# Interface mutations in a minibinder against a DUF4426 protein

The target is a DUF4426 domain-containing protein from Pseudomonadota.

Target sequence: MHNAINACIKTFFILAISLGSVNTFAENSQEFGDYVIHYNAFRSDTISTEVAKQYGLTRANNRVLINIAVLKKVLNTTGKPTSSVITGHASNLTGQLKQLEFKEIKEGTAIYYLADTKISDGEFLKFNIKIIPEGETRAARLKFDKRFFTY

Starting binder sequence: HESEEEREERERRQERQMMRLFLLFMISVHLEDADIQAFRAVLDQGPGTEEELERMMDEIMEKNPLFAALFAAALIEQMQ

Predicted complex (target, then binder):
Amino acid sequence: MHNAINACIKTFFILAISLGSVNTFAENSQEFGDYVIHYNAFRSDTISTEVAKQYGLTRANNRVLINIAVLKKVLNTTGKPTSSVITGHASNLTGQLKQLEFKEIKEGTAIYYLADTKISDGEFLKFNIKIIPEGETRAARLKFDKRFFTY
Amino acid sequence: HESEEEREERERRQERQMMRLFLLFMISVHLEDADIQAFRAVLDQGPGTEEELERMMDEIMEKNPLFAALFAAALIEQMQ
Repeated sequence: MHNAINACIKTFFILAISLGSVNTFAENSQEFGDYVIHYNAFRSDTISTEVAKQYGLTRANNRVLINIAVLKKVLNTTGKPTSSVITGHASNLTGQLKQLEFKEIKEGTAIYYLADTKISDGEFLKFNIKIIPEGETRAARLKFDKRFFTY
Repeated sequence: HESEEEREERERRQERQMMRLFLLFMISVHLEDADIQAFRAVLDQGPGTEEELERMMDEIMEKNPLFAALFAAALIEQMQ
């Protein structure tokens, strides 16, 4: 399983370079004062069955995982993982709301926040997420949108 | 314009630069992990370290399966 993940990463990285997609790389982060918030949203069947089982996640082509990591800026480092209170929702083009419940998952020193939601084929989702890093009174507002396909 | 050899070399340089940027981004979620810090130190030495970086990446992903899954998902998104 690890060899398959490594081969997948190398192949997709080479393909990303070939397709010229790397310029959008920085769009999956947002600054908030002394913090950088990293985020992504992807179909849950992208992760391995082993990872899904270990962390209680559901793999399906009609479910999307949203991951968030909050890093406090520390000069000459990659940043410090920071616990946060995270709430939010996704809405589709008809205004239907999908409430998001984020789980905090720690792996080594990393702190991730994962939520999932069901999707329909071709659904366009707008995410609206509020993030309060530990020790802060102000909230970051994270908004992004993405279209998903089940096939 | 460019010869085919010049184009291939430029594409290899771009690949290395994008790998470095992507790994710096993903490593940012592993503050103070000794393996991540060592990986970054090798990355900062510049070209000629690719075999060592691959070995260290394999070790990091073996120790951190959720990081590996999130890294793969982020890479797949960049291809769309």

All structures and outcomes described here are model predictions, and none has been checked by experiment.

## Binder helices facing target I9, F13 and F42

The first design makes M61H in the starting binder, which serves as the initial reference. M61, in helix 3, rests against target I9. The mutation is computed to be strongly unfavorable, and the reference stands. No reliable binding pose emerges, so the reason can only be inferred: a polar, rigid histidine probably suits this hydrophobic spot less well than a flexible methionine.

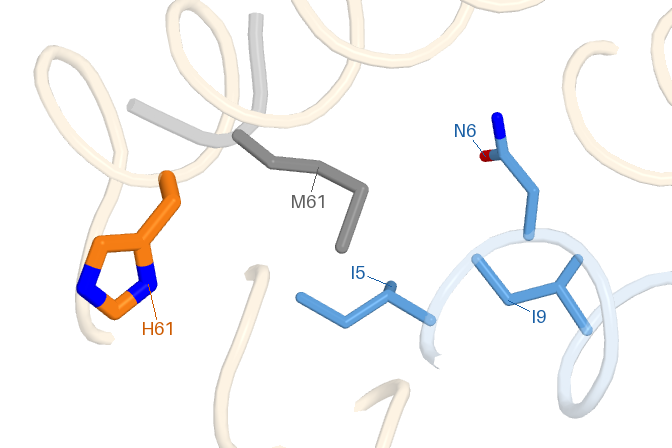
M61H near target I5, N6 and I9, with the old side chain in gray, the new one in orange and target residues in blue. Here and below, any dashes link polar atoms that lie close in one sampled model; the discussion ignores those that don't recur across predictions.

A73G removes a methyl group from helix 4, where the alanine lies against target F42. This design scores far above the reference and replaces it. G73 only grazes target F42 and T46, while in helix 1, Q17 gains contact with target F13, and L21 with target F13 and F25. Glycine usually costs helix stability, but here the extra room may let the whole binder settle more snugly.

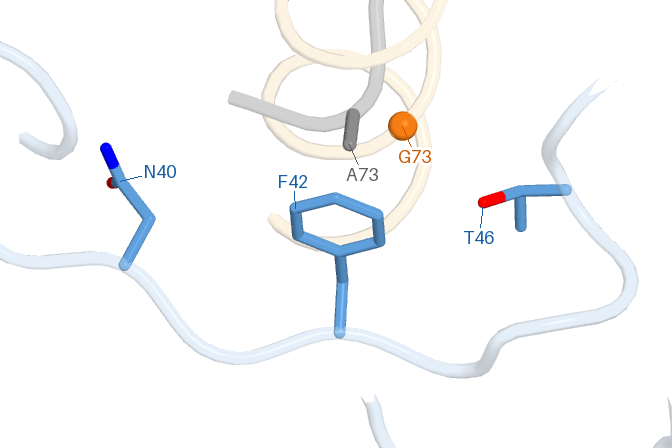
A73G beside target N40, F42 and T46.

Q17I+S28I places two isoleucines in helix 1. In the reference, Q17 touches target F13 and I17, and S28 touches target H38. The pair underperforms badly in silico and is dropped. The binder can no longer be placed with confidence. Branched side chains may crowd this face of the helix, though the effect cannot be assigned to either mutation.

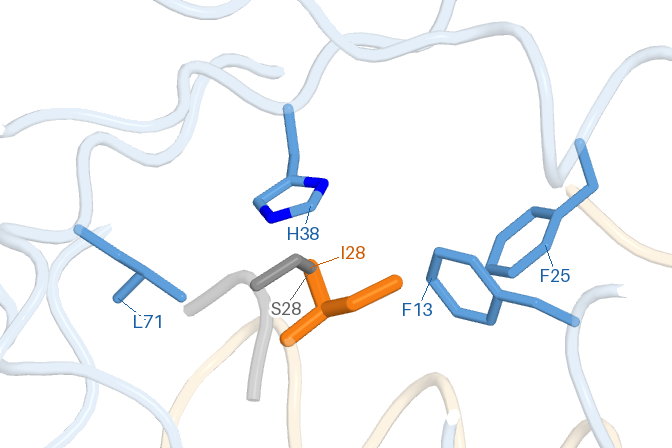
S28I with target F13, F25, H38 and L71.

M18L+E77D makes conservative changes in helices 1 and 4. M18 sits against target K10 and F13, while E77 contacts target F42 and forms a salt bridge with target K146. The design outperforms the reference in silico, so both mutations are carried forward alongside A73G. L18 and D77 keep the same partners, and the salt bridge survives. Shorter side chains might hold these interactions at a lower cost in flexibility, but their separate contributions are unknown.

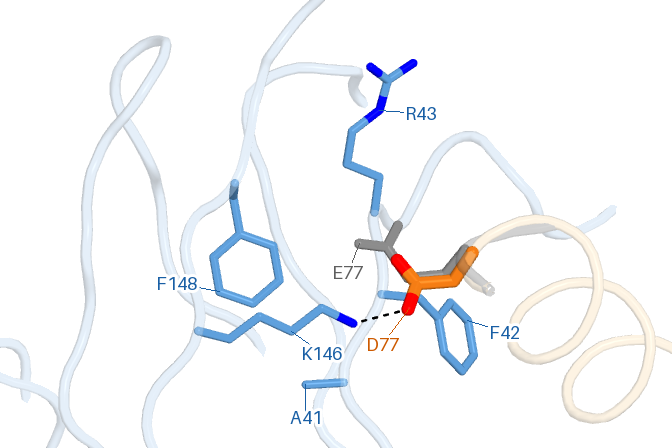
E77D among target F42, R43, K146 and F148.

## The edge at target K10 and the surface around target E107 and Y112

E54D shortens an acidic side chain in helix 3 that lies along target K10 and pairs with its charge. It scores level with the reference and is not kept. D54 retains the salt bridge and hydrogen-bonds to target H2 and N6. Binder M57 and D58 gain contacts nearby, while Q17 loses target I17. Such polar bonds compete with water, which may be why they bring no net benefit.

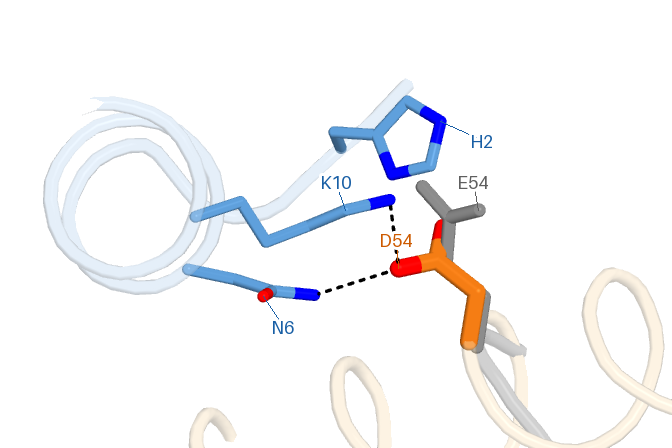
E54D facing target H2, N6 and K10.

D33Q+L66K alters helices 2 and 4. D33 only brushes target T78, whereas L66 nestles among target Y55, I105 and Y112 and makes a backbone hydrogen bond to target E107. The result scores far below the reference, and no dependable pose is found. Putting a charged lysine into that hydrophobic patch is the likelier cause, although D33Q is not tested separately.

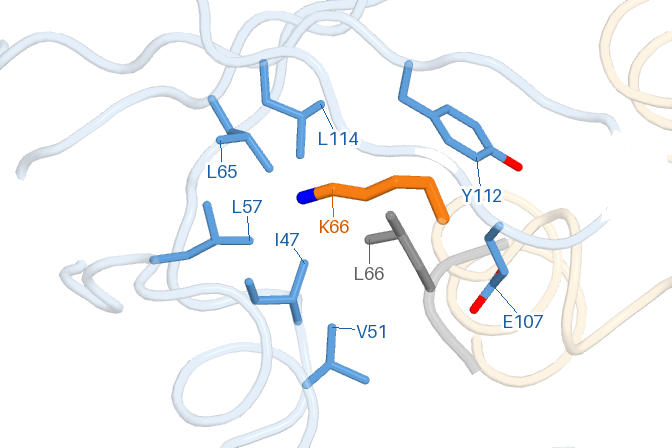
L66K laid onto the earlier design's pose, with target I47, V51, E107, Y112 and L114.

N64K changes a loop asparagine that leans on target E107. It is computed to be highly unfavorable and is set aside. K64 still touches target E107, but no salt bridge appears, and the pose shifts. Binder E32 and D33 gain hydrogen bonds to target T109 and T78, respectively, while helix 1 loses contacts with target K10, I17 and H38. The cost seems to lie in this displacement, despite the apparent match of charges.

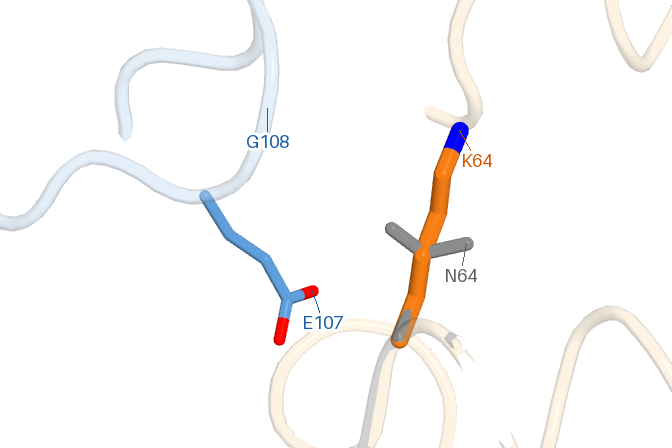
N64K next to target E107 and G108.

S28Y puts an aromatic ring in place of the small serine at target H38. In silico, it underperforms by a wide margin. Y28 reaches target N67 and hydrogen-bonds to it, but the binder moves: L18 leaves target K10 and F13, and Q17 leaves target I17. Position 28 probably has little room in the reference pose, which would also fit the earlier design containing S28I.

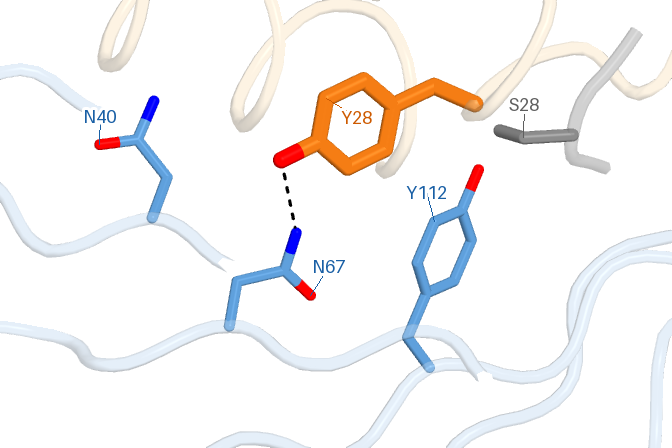
S28Y with target N40, N67 and Y112, the old binder laid onto the new pose.

R40K+F67I changes R40 in helix 2, which skims target T78, and F67 in helix 4, whose backbone hydrogen-bonds to target E107. The design scores far below the reference and yields no trustworthy pose. The contacts do not explain this, since isoleucine could in principle make the same backbone bond.

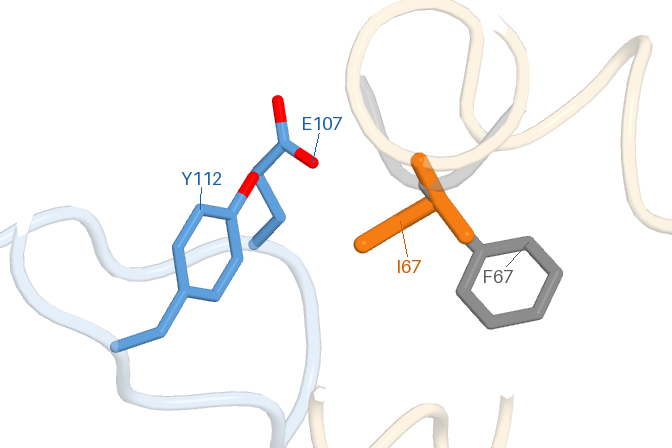
F67I near target E107 and Y112.

H30G removes a side chain from the loop after helix 1. H30 touches target L71 and P81, hydrogen-bonds to target T78 and the backbone of target G79, and bonds through its own backbone to target T109. The mutation is computed to be favorable and joins the reference. Of those interactions, G30 keeps only the bond to target T109. Elsewhere, E15 gains target K10 and A74 gains target F42, while binder V29 and N64 lose contacts. A more flexible loop may let the helices seat better, outweighing what the histidine provided.

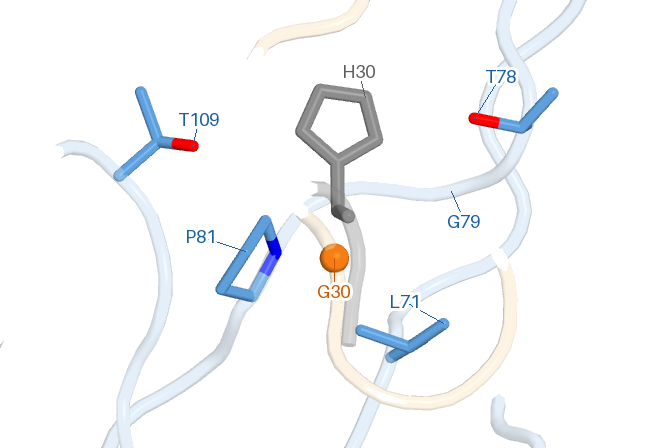
H30G with target L71, T78, G79, P81 and T109.

## Helix 4 and the flanking salt bridges

D33E+Q78M changes two polar contacts. D33 now hydrogen-bonds to target T78, and Q78 bonds to the backbone of target N23 while touching target N23 and F25. The pair is computed to be neutral, leaving the reference unchanged. E33 keeps a bond to target T78 and adds one to its backbone. M78 gives up its hydrogen bond and lies against target V22 and F25. Both sites appear to tolerate these substitutions.

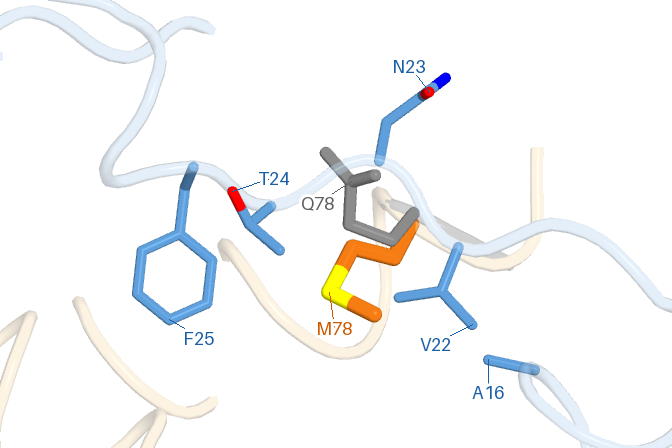
Q78M beside target V22, N23, T24 and F25.

A69M+F71L enlarges one hydrophobic residue in helix 4 and shrinks another. A69 faces target I47 and V51, and F71 spans target I9 and F25. The combination is computed to be strongly unfavorable. M69 keeps the alanine's partners, but L71 no longer reaches target F25. Binder E15 also loses its salt bridge to target K10, and A74 parts from target F42. Either bulk at 69 or the missing ring at 71 could be responsible.

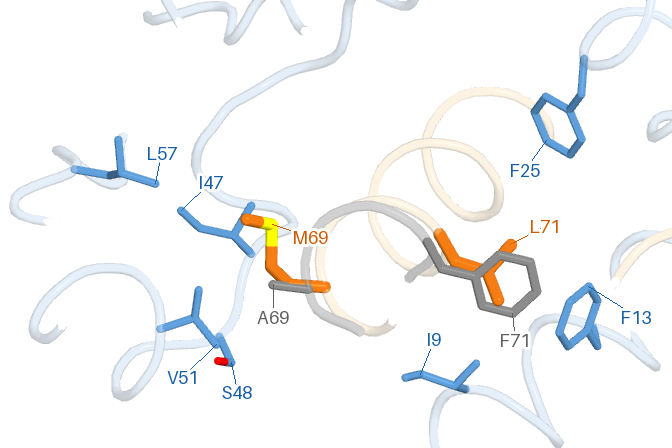
A69M+F71L with target I9, F13, F25, I47 and V51.

Q78M alone replaces the glutamine that contacts target N23 and F25. It scores about the same as the reference and is not adopted. M78 touches target F13, N23, T24 and F25, with some reshuffling of the binder's neighboring hydrophobic contacts. Broader packing plausibly offsets the lost hydrogen bond. The similar outcome with D33E present suggests that D33E has little effect either.

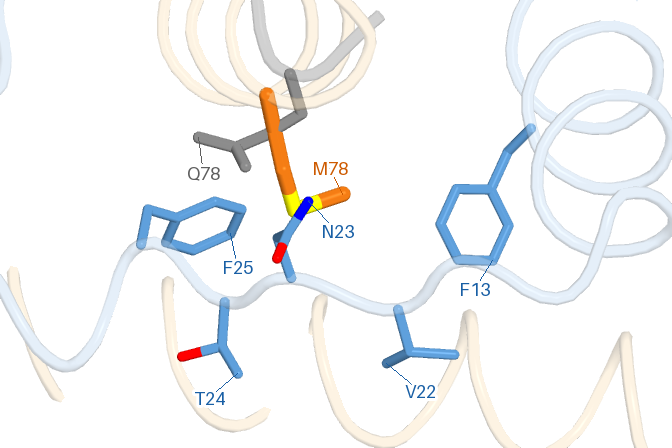
Q78M among target F13, N23, T24 and F25.

M57R+D77K introduces two positive charges. M57 in helix 3 makes only marginal contact with target N6, while D77 touches target F42 and pairs with target K146. This design underperforms severely in silico. R57 remains marginal, but K77 sits close to the like charge of target K146. The contacts from E15 to target K10 and from A74 to target F42 also disappear. Replacing a salt bridge with repulsion is the probable cause, though M57R may contribute.

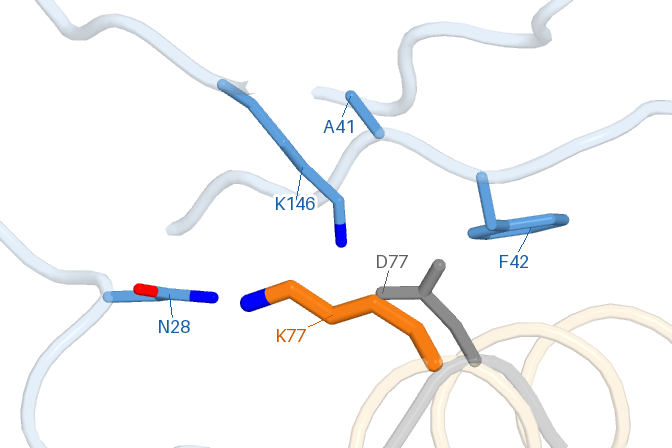
D77K near target N28, A41, F42 and K146.

G73F installs a large ring where the glycine scarcely meets target F42 and T46. It scores far below the reference, so glycine stays. F73 makes broad contact with target F42, R43, S44, T46, I47 and L65, yet A69 loses target V51 and E15 loses target K10. The ring probably acts as a wedge. With glycine also scoring above alanine, this position appears to need clearance more than contacts of its own.

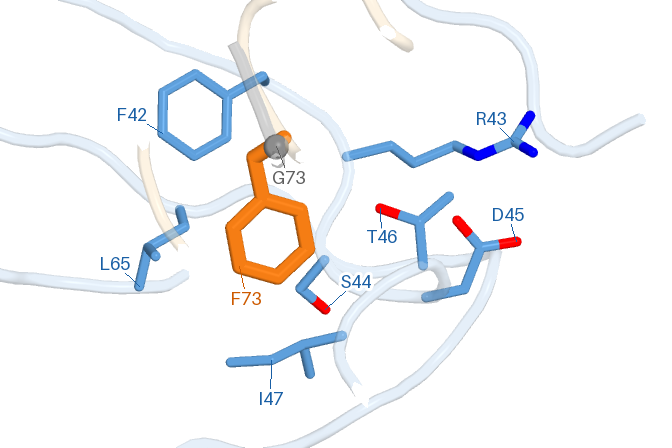
G73F against target F42, R43, S44, T46, I47 and L65.

E54D is tried again, now in the reference containing G30, where E54 still forms its salt bridge with target K10. The outcome is computed to be neutral, and E54 is retained. D54 preserves the bridge, while a few packing contacts change elsewhere. In both backgrounds, an acid of either length seems to serve.

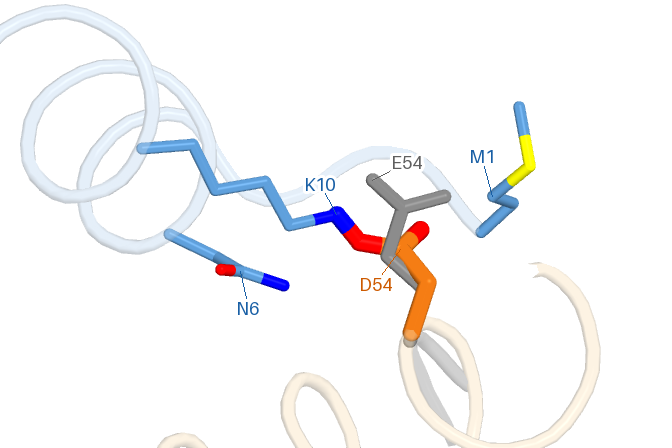
E54D with target M1, N6 and K10.

## The whole interface

The best design is M18L+H30G+A73G+E77D. It scores far above the starting binder, and its interface is predicted with confidence.

Final binder sequence: HESEEEREERERRQERQLMRLFLLFMISVGLEDADIQAFRAVLDQGPGTEEELERMMDEIMEKNPLFAALFAGALIDQMQ

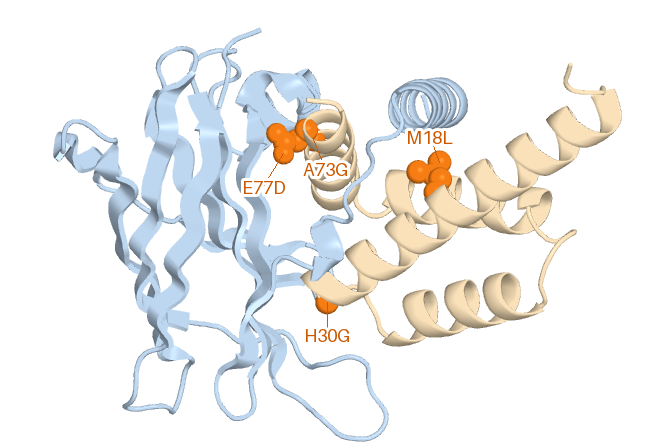
The final complex, with the target in pale blue, the binder in pale orange and side chains that differ from the start as orange spheres.

The predictions favor a binder that covers two hydrophobic areas of this target. Binder L18, L21, F25, M61, F71 and L75 meet the surface formed by target I9, F13 and F25. Binder L66, A69 and L70 meet the patch around target I47, V51, Y55 and Y112. Acidic residues flank this packing, with E15 and either acid at 54 facing target K10, and D77 facing target K146. Backbone hydrogen bonds to target E107 and T109 complete the fit, and binder position 78 accepts glutamine or methionine.

Small residues are favored where the binder appears to need room: glycine at 30 and 73, and serine at 28. The predictions argue against bulk at 28 or 73, histidine at 61 and lysine at 64. Paired mutations give less certain warnings against lysine at 66 or 77, and against replacing the phenylalanines at 67 and 71. Above all, they favor side chains that let helices 1 and 4 lie against the target together, even when a larger residue would make more contacts locally.